# Reshaping a minibinder against a SixA phosphatase

The target is a SixA phosphatase family protein from Microbacterium.

Target sequence: MIRLTIARHAKSDWSDGALSDHDRPLNRRGERDAPLMAARLTEADVHPAVLLSSTAVRALTTARVFGDALGLPVDARQDLYGASADELLSAATSSGADDVMIVAHDPGMTDLAGRLSRGRIDRMPTCAIATFAWETDDWTLVDAIEPASWDHLTPR

Starting binder sequence: MSAVKELRKVIKELGEAVKNGDDKEVDKVFKKFKKAIKKAKKQKFSDDEKDDIQDLFPYLKVIKEKNEKKFKKFVKIMAEVIASGGGDSSFPF

Folding the sequences together gives this model.
Amino acid sequence: MIRLTIARHAKSDWSDGALSDHDRPLNRRGERDAPLMAARLTEADVHPAVLLSSTAVRALTTARVFGDALGLPVDARQDLYGASADELLSAATSSGADDVMIVAHDPGMTDLAGRLSRGRIDRMPTCAIATFAWETDDWTLVDAIEPASWDHLTPR
Amino acid sequence: MSAVKELRKVIKELGEAVKNGDDKEVDKVFKKFKKAIKKAKKQKFSDDEKDDIQDLFPYLKVIKEKNEKKFKKFVKIMAEVIASGGGDSSFPF
Repeated sequence: MIRLTIARHAKSDWSDGALSDHDRPLNRRGERDAPLMAARLTEADVHPAVLLSSTAVRALTTARVFGDALGLPVDARQDLYGASADELLSAATSSGADDVMIVAHDPGMTDLAGRLSRGRIDRMPTCAIATFAWETDDWTLVDAIEPASWDHLTPR
Repeated sequence: MSAVKELRKVIKELGEAVKNGDDKEVDKVFKKFKKAIKKAKKQKFSDDEKDDIQDLFPYLKVIKEKNEKKFKKFVKIMAEVIASGGGDSSFPF
């Protein structure tokens, strides 16, 4: 069984105009939402083998909160900064694991979630998590077949 | 079409034009982007819409690899949209 868990980073702070986009930290809401959603991961019995993240500070900070809750190191990947839906899926398929979690950005996250849910998820707000499971061991089939189950968790 | 949805569409078109190496199409889509930005500057954005605008910045990395001058123009214009927040003076980005 293949499982993919995708999450959009928590809400960032824009108050420091001198920072590049890549380096913007979480704001106070993002700092509160990340641990709340981490608790929901453990309540939902989400146990990925691999946790990937964009290198952006807001994504990596979110992923580290999730990693602490899941007992996993975070594999920070620059190619996940601004990754498209196809690039997100490719990172999962090339990870070497059958149960993968990725923390990254929109529009790729909303696009991928919408695609895999067959249009039922229309938006991934910040810190949202979507989980998909397929009755197959073949990553090349996940785009072609409907998931056996999926769930969509949002901070609100 | 909302201003945020239009910005997302144009940024995706621009990414494809850059990946294809089609400089003429890049210039054409850049004009569409400037028009979409003018529309966006006239709107008030919800917190969710501000977040969605923010996440268009990482997608611009494709432009940087092929055309750093246009990348810098995009970043500057996007920052101005976020700063204006559709008239929301409390919008930090």

Every structure and binding outcome here comes from prediction, and none has been measured.

## Trial 1: binder positions 51 and 55

We replace D with F at position 51 and D with K at position 55, both in helix 3. D51 pairs with target K11 and contacts R8 and T126, while D55 forms salt bridges with target R8 and R58 and hydrogen bonds with H9 and H105.

The pair appears to impair predicted binding severely, so the starting design remains the incumbent. No reliable complex emerges, probably because both replacements remove negative charge from a basic site.

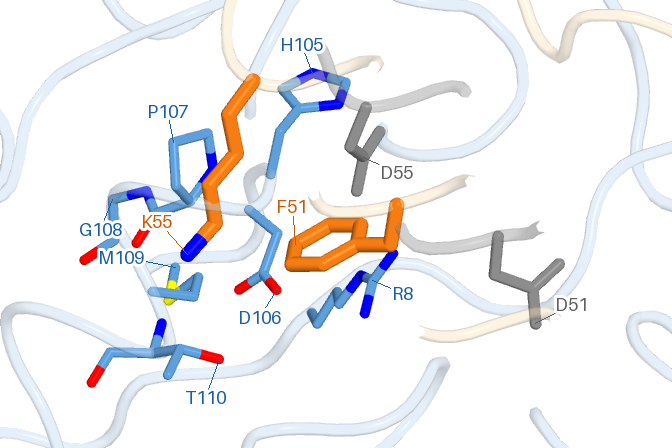
D51F and D55K, laid onto the earlier pose near target R8, H105 and D106, with old side chains gray, new ones orange and target residues blue. The close-ups each come from a single predicted structure, whose polar contacts are dashed; some don't hold up in repeat predictions, and the text doesn't count them.

## Trial 2: binder positions 52 and 58

Let's talk about D to V at position 52 and P to F at position 58. D52 bridges to target R8 and R123, close to the like-charged D106, and P58 rests against target Y81.

The combination hurts predicted binding badly and is dropped. The binder has no dependable placement. Lost salt bridges or a crowding phenyl ring could each be responsible.

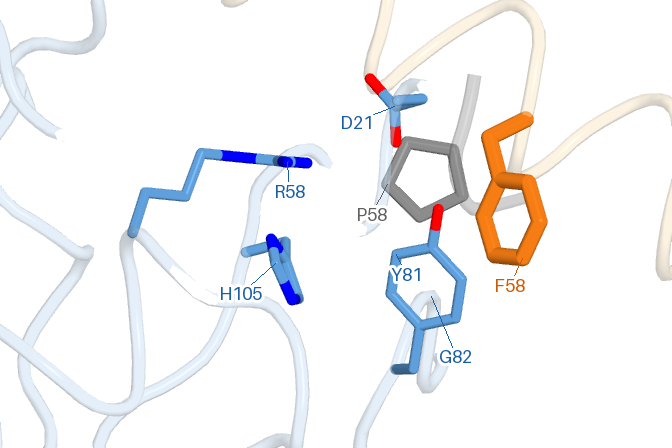
P58F near target D21, R58 and Y81.

## Trial 3: binder position 55

Now D to K at position 55 comes alone, replacing the carboxylate held by target R8, R58, H9 and H105.

The binder ends up binding far worse in the model, with no credible pose, and the incumbent stays. Lysine is presumably repelled by the arginines that welcome aspartate. This replacement could account for trial 1 by itself, leaving the effect of F51 unknown.

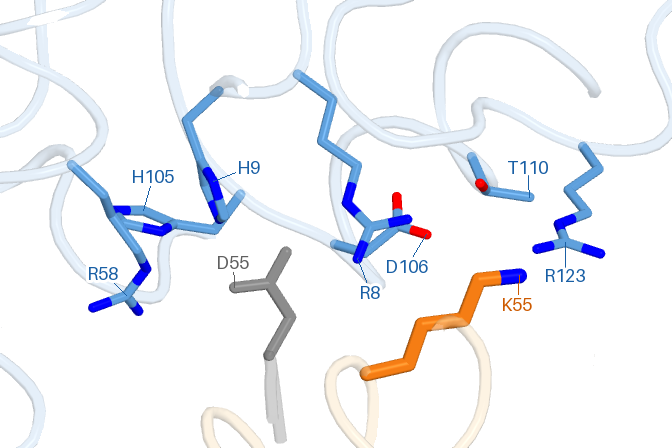
D55K among target R8, H9, R58 and H105.

## Trial 4: binder positions 61 and 93

The replacements are K to N at position 61 and F to K at position 93. K61 lies against target Y81 and hydrogen-bonds to its backbone, and the terminal F93 touches target W14.

In this binder, they leave predicted binding about the same and are not kept. N61 only grazes Y81 and K93 has no lasting partner. Binder F91 now meets W14 and binder L56 meets target P107, which may compensate.

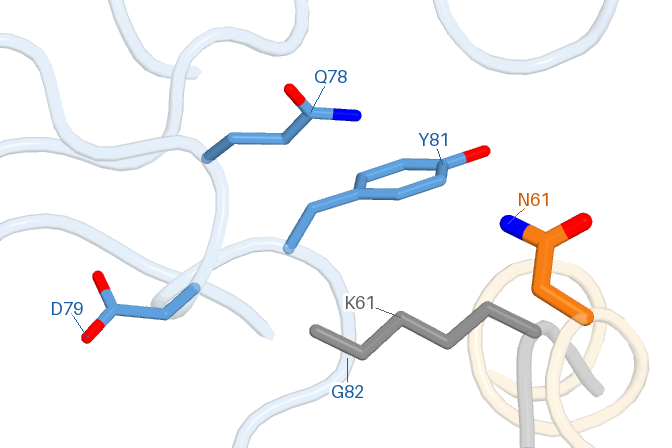
K61N beside target Y81 and G82.

## Trial 5: binder positions 12, 52, 67 and 80

We try K to Y at position 12, D to N at 52, N to H at 67 and E to K at 80. K12, in helix 1, touches target P107 and pairs with D111. D52 bridges to target R8 and R123, while N67 and E80 have no regular partners.

What this set produces is weaker predicted binding, and it is discarded. The pose is uncertain. Losing salt bridges is a plausible cause, but no one replacement can be blamed.

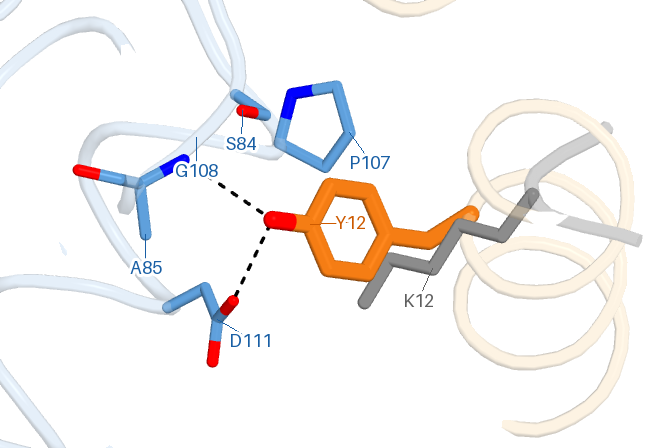
K12Y near target P107 and D111.

## Trial 6: binder positions 63 and 74

Next come I to Q at position 63, in helix 3, and F to R at position 74, in helix 4. Neither old residue is in sustained contact with the target.

The pair appears to improve predicted binding greatly, and the variant becomes the incumbent. Q63 hydrogen-bonds to target E87 and the backbone of G82, which an isoleucine side chain cannot do. R74 finds no consistent partner. The pose shifts, bringing binder L56 against target P107 and costing binder D48 its salt bridge with target R123. The glutamine offers the clearest explanation, though the arginine may contribute indirectly.

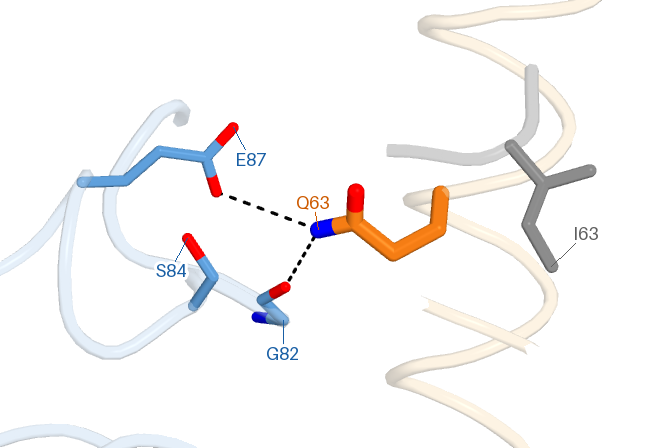
I63Q near target G82, S84 and E87, with the old binder laid onto the new pose.

## Trial 7: binder positions 12, 47, 48 and 51

Let's talk about K to Q at position 12, D to N at 47, D to K at 48 and D to S at 51. K12 pairs with target D111, D47 hydrogen-bonds through its backbone to target K11, and D48 brushes target R123. D51 engages target R8, K11 and T126.

The set hurts predicted binding greatly and is rejected. No convincing complex forms. Stripping acids from the start of helix 3, and adding a lysine, likely makes it a poor match for this basic surface.

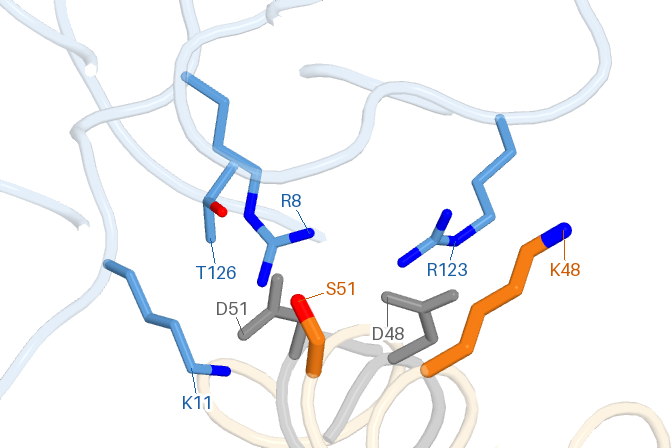
D48K and D51S near target R8, K11, R123 and T126.

## Trial 8: binder positions 55 and 59

Here we have D to E at position 55 and Y to H at position 59. D55 sits between target R8 and R58, and Y59 covers target G82, S84 and P107.

With these, the binder ends up binding far worse in the prediction, and the incumbent holds. There is no trustworthy pose to inspect. Glutamate keeps the charge but is longer, while histidine is smaller and more polar than tyrosine, so either might disturb the fit.

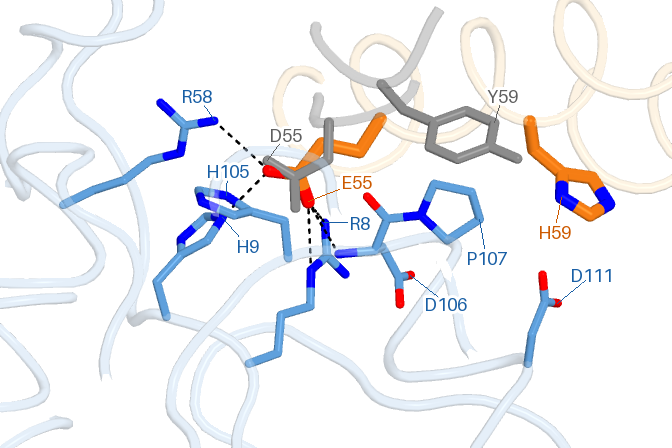
D55E and Y59H near target R8, R58, H105 and P107.

## Trial 9: binder position 86

The replacement is G to K at position 86, a loop residue with no stable target contact.

In this binder, it reduces predicted binding and is left behind. K86 has no partner either, so the contacts do not explain the result. The loop may need glycine's flexibility.

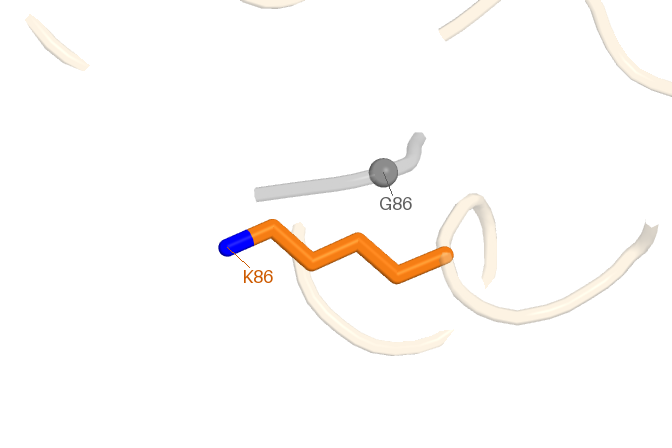
G86K, with no target residue close enough to be drawn.

## Trial 10: binder position 52

We test D to N at position 52 alone. In the incumbent, D52 forms a salt bridge with target R123.

What it produces is weaker predicted binding, so aspartate stays. N52 holds no contact, and the pose shifts. The helix 1 salt bridges, binder R8 to target D106 and binder K12 to target D111, disappear despite new contacts elsewhere. In this pose, the charge at 52 seems to help position the binder.

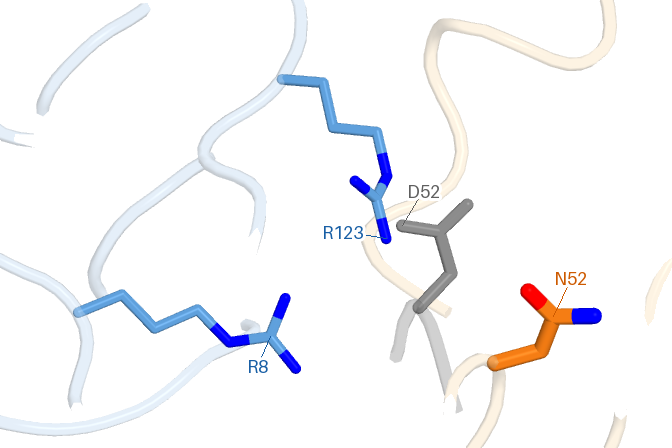
D52N near target R8 and R123.

## Trial 11: binder positions 59 and 66

The replacements are Y to V at position 59 and K to H at position 66. Y59 spans target G82, S84 and P107, and K66 forms a salt bridge with target E87.

Together they appear to impair predicted binding sharply and are dropped. The pose moves, V59 reaches only P107, and H66 loses E87. Reduced surface coverage and a missing charge pair probably both matter.

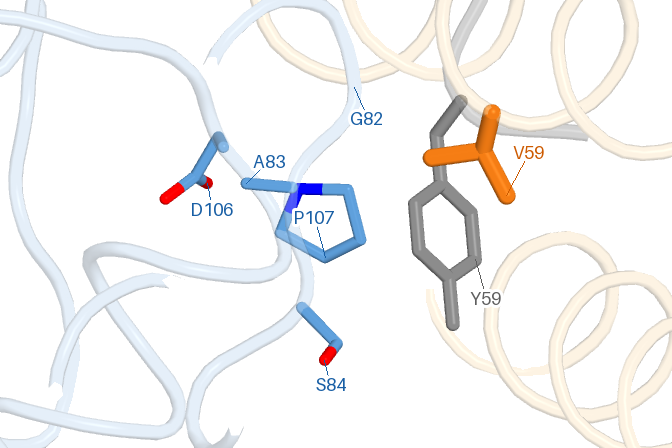
Y59V beside target G82, S84 and P107.

## Trial 12: binder positions 47, 55, 88 and 91

Let's talk about D to A at position 47, D to E at 55, D to F at 88 and F to M at 91. D47 contacts target K11, and D55 bridges to target R8 and R58. In the tail, D88 shares a backbone hydrogen bond with target D21, and F91 touches target W14.

The set hardly changes predicted binding, and the incumbent stays. A47 skims K11 and both tail contacts vanish, but E55 preserves the salt bridges. Position 55 thus seems to accept either acid, which casts suspicion on H59 in trial 8.

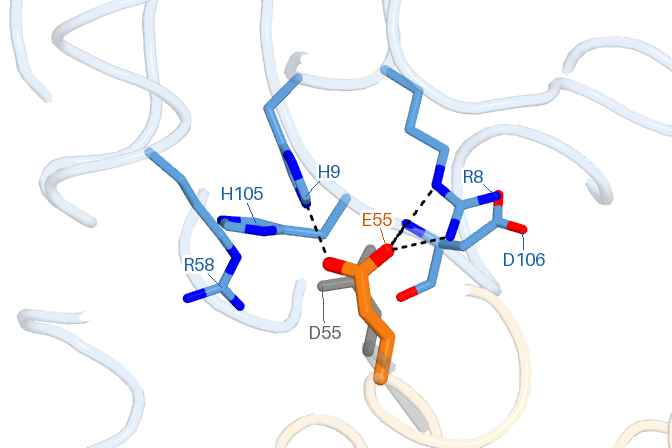
D55E among target R8, H9, R58 and H105.

## Trial 13: binder positions 8, 59, 63 and 89

We change R to K at position 8, Y to N at 59, Q to I at 63 and S to D at 89. Binder R8 pairs with target D106, and Y59 covers the target patch around P107. Q63 hydrogen-bonds to target G82 and E87, and S89 to target L19 and R24.

As for this set, the binder ends up binding worse in the model, and nothing is kept. The pose shifts, N59 just grazes G82, and the other new residues hold no contacts. This fits useful roles for a large ring at 59 and glutamine at 63, without isolating either.

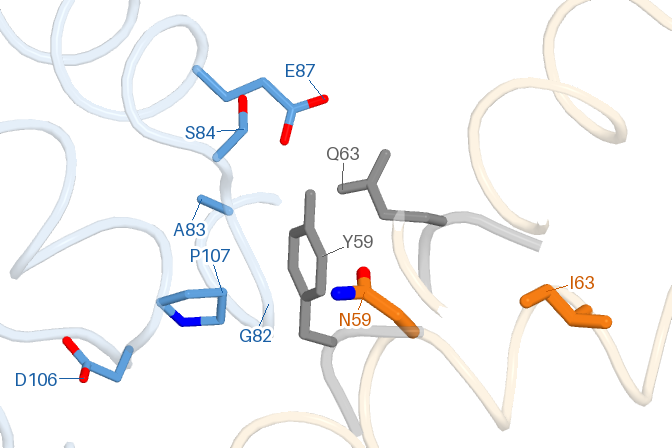
Y59N and Q63I near target G82, S84, E87 and P107.

## Trial 14: binder positions 50, 58, 59 and 65

Along helix 3, we try K to L at position 50, P to N at 58, Y to F at 59 and E to K at 65. P58 touches target D21, and Y59 lies on target G82, S84 and P107. K50 and E65 have no lasting partners.

In this binder, the set boosts predicted binding, giving a new incumbent. L50 settles against target W14, N58 hydrogen-bonds to D21 and touches target Y81, and F59 covers target A83, S84 and P107. K65 stays unengaged. The pose shifts and helix 1 loses its salt bridges, but better hydrophobic and polar matching along helix 3 seems to outweigh that. The credit cannot be divided.

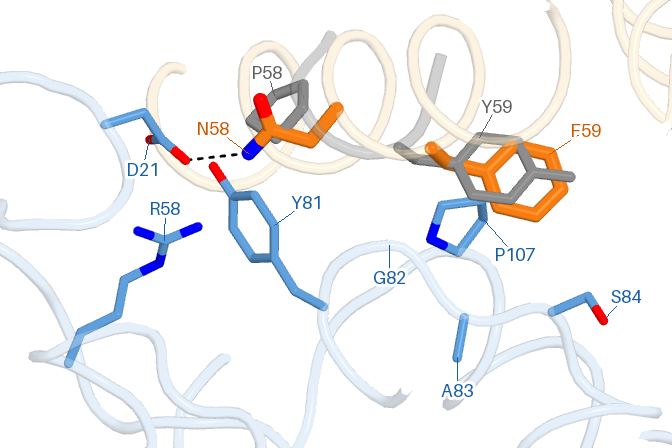
P58N and Y59F near target D21, Y81, A83 and P107.

## Trial 15: binder position 52

We return to D to N at position 52. In the present incumbent, D52 bridges to target R8 and R123 but also lies close to the acidic target D106.

What the replacement produces here is tighter predicted binding, and it is carried forward. N52 hydrogen-bonds to target R8, presumably without repelling D106. In trial 10, the aspartate had no such close acidic neighbour, so there may have been little repulsion to relieve. Trial 5 did have that neighbour, but its other replacements obscure the comparison.

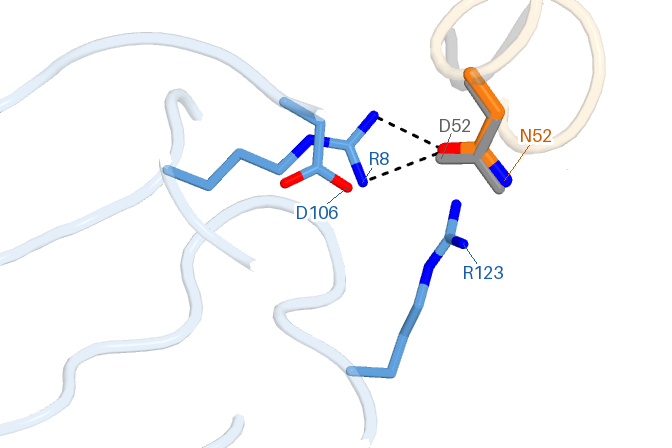
D52N near target R8, D106 and R123.

## Trial 16: binder positions 6 and 62

The replacements are E to D at position 6 and V to K at position 62. E6 has no regular target contact, while V62 sits against target G82.

They appear to impair predicted binding heavily and are rejected. The binder finds no reliable placement. A long, charged lysine may not fit where valine meets the target backbone, although D6 is not ruled out.

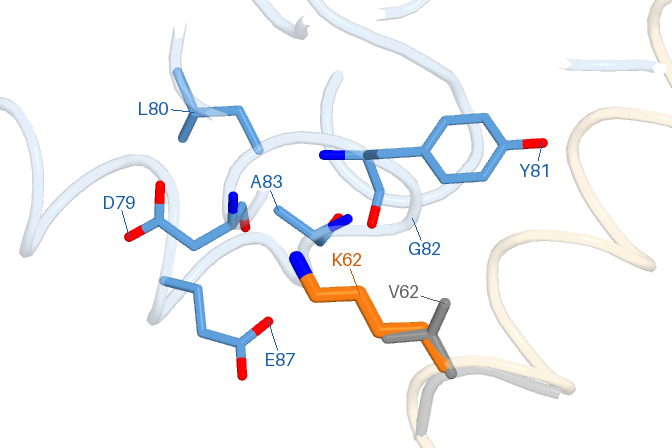
V62K, laid onto the earlier pose near target Y81, G82 and E87.

## Trial 17: binder positions 41 and 54

Let's talk about K to V at position 41, in helix 2, and Q to N at position 54. Both old residues touch target W14, and Q54 also touches target D21.

The pair helps predicted binding, and the variant becomes the incumbent. Both new residues keep contact with W14, and N54 hydrogen-bonds to D21. Binder D55 gains a hydrogen bond to the backbone of target D106. Valine plausibly suits the indole ring and the shorter amide may align better with D21, but neither is tested alone.

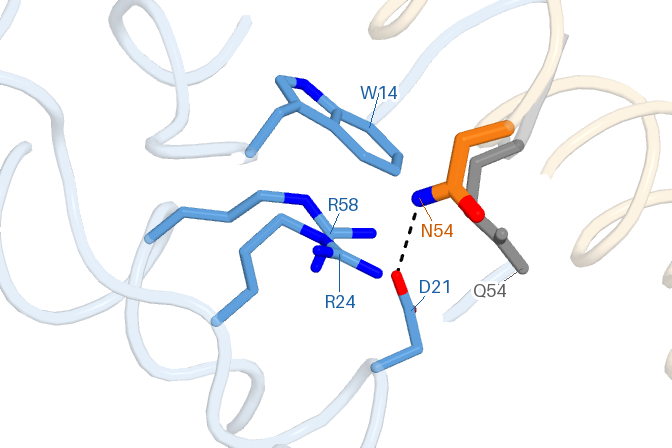
Q54N near target W14, D21, R24 and R58.

## What the predictions favor for this target

The best design carries the replacements from trials 6, 14, 15 and 17. It has a confidently modelled interface and is predicted to bind far better than the starting design.

Final binder sequence: MSAVKELRKVIKELGEAVKNGDDKEVDKVFKKFKKAIKKAVKQKFSDDELDNINDLFNFLKVQKKKNEKKFKKRVKIMAEVIASGGGDSSFPF

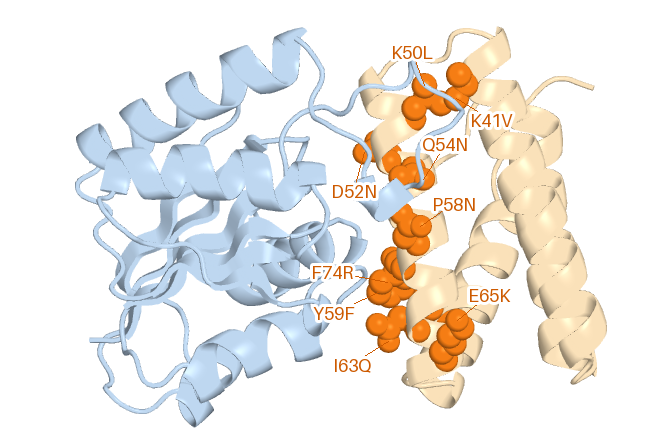
The final complex, with the target pale blue, the binder pale orange and side chains that differ from the start as orange spheres.

Helix 3 carries most of the interface. The predictions favor an acid at binder position 55, facing target R8 and R58, with D48 and D51 retained beside target K11 and S12. Neutral amides suit spots next to target acids: binder N54 and N58 at D21, Q63 at E87 and, depending on the pose, N52 near D106.

Target W14 takes hydrophobic partners such as binder V41 and L50. The patch at target A83, S84 and P107 seems to prefer a large, mostly nonpolar ring at binder position 59, with compact V62 against target G82. At the acidic edge, binder K66, K70 and R74 pair with target E87, D86 and D111, respectively.

The clearest thing to avoid is a positive charge at 55. Smaller residues at 59, lysine at 62 and removing the acids at 47, 48 and 51 together also fare badly, though only in combined trials. Lysine in place of loop residue G86 is disfavored too, even without a target contact.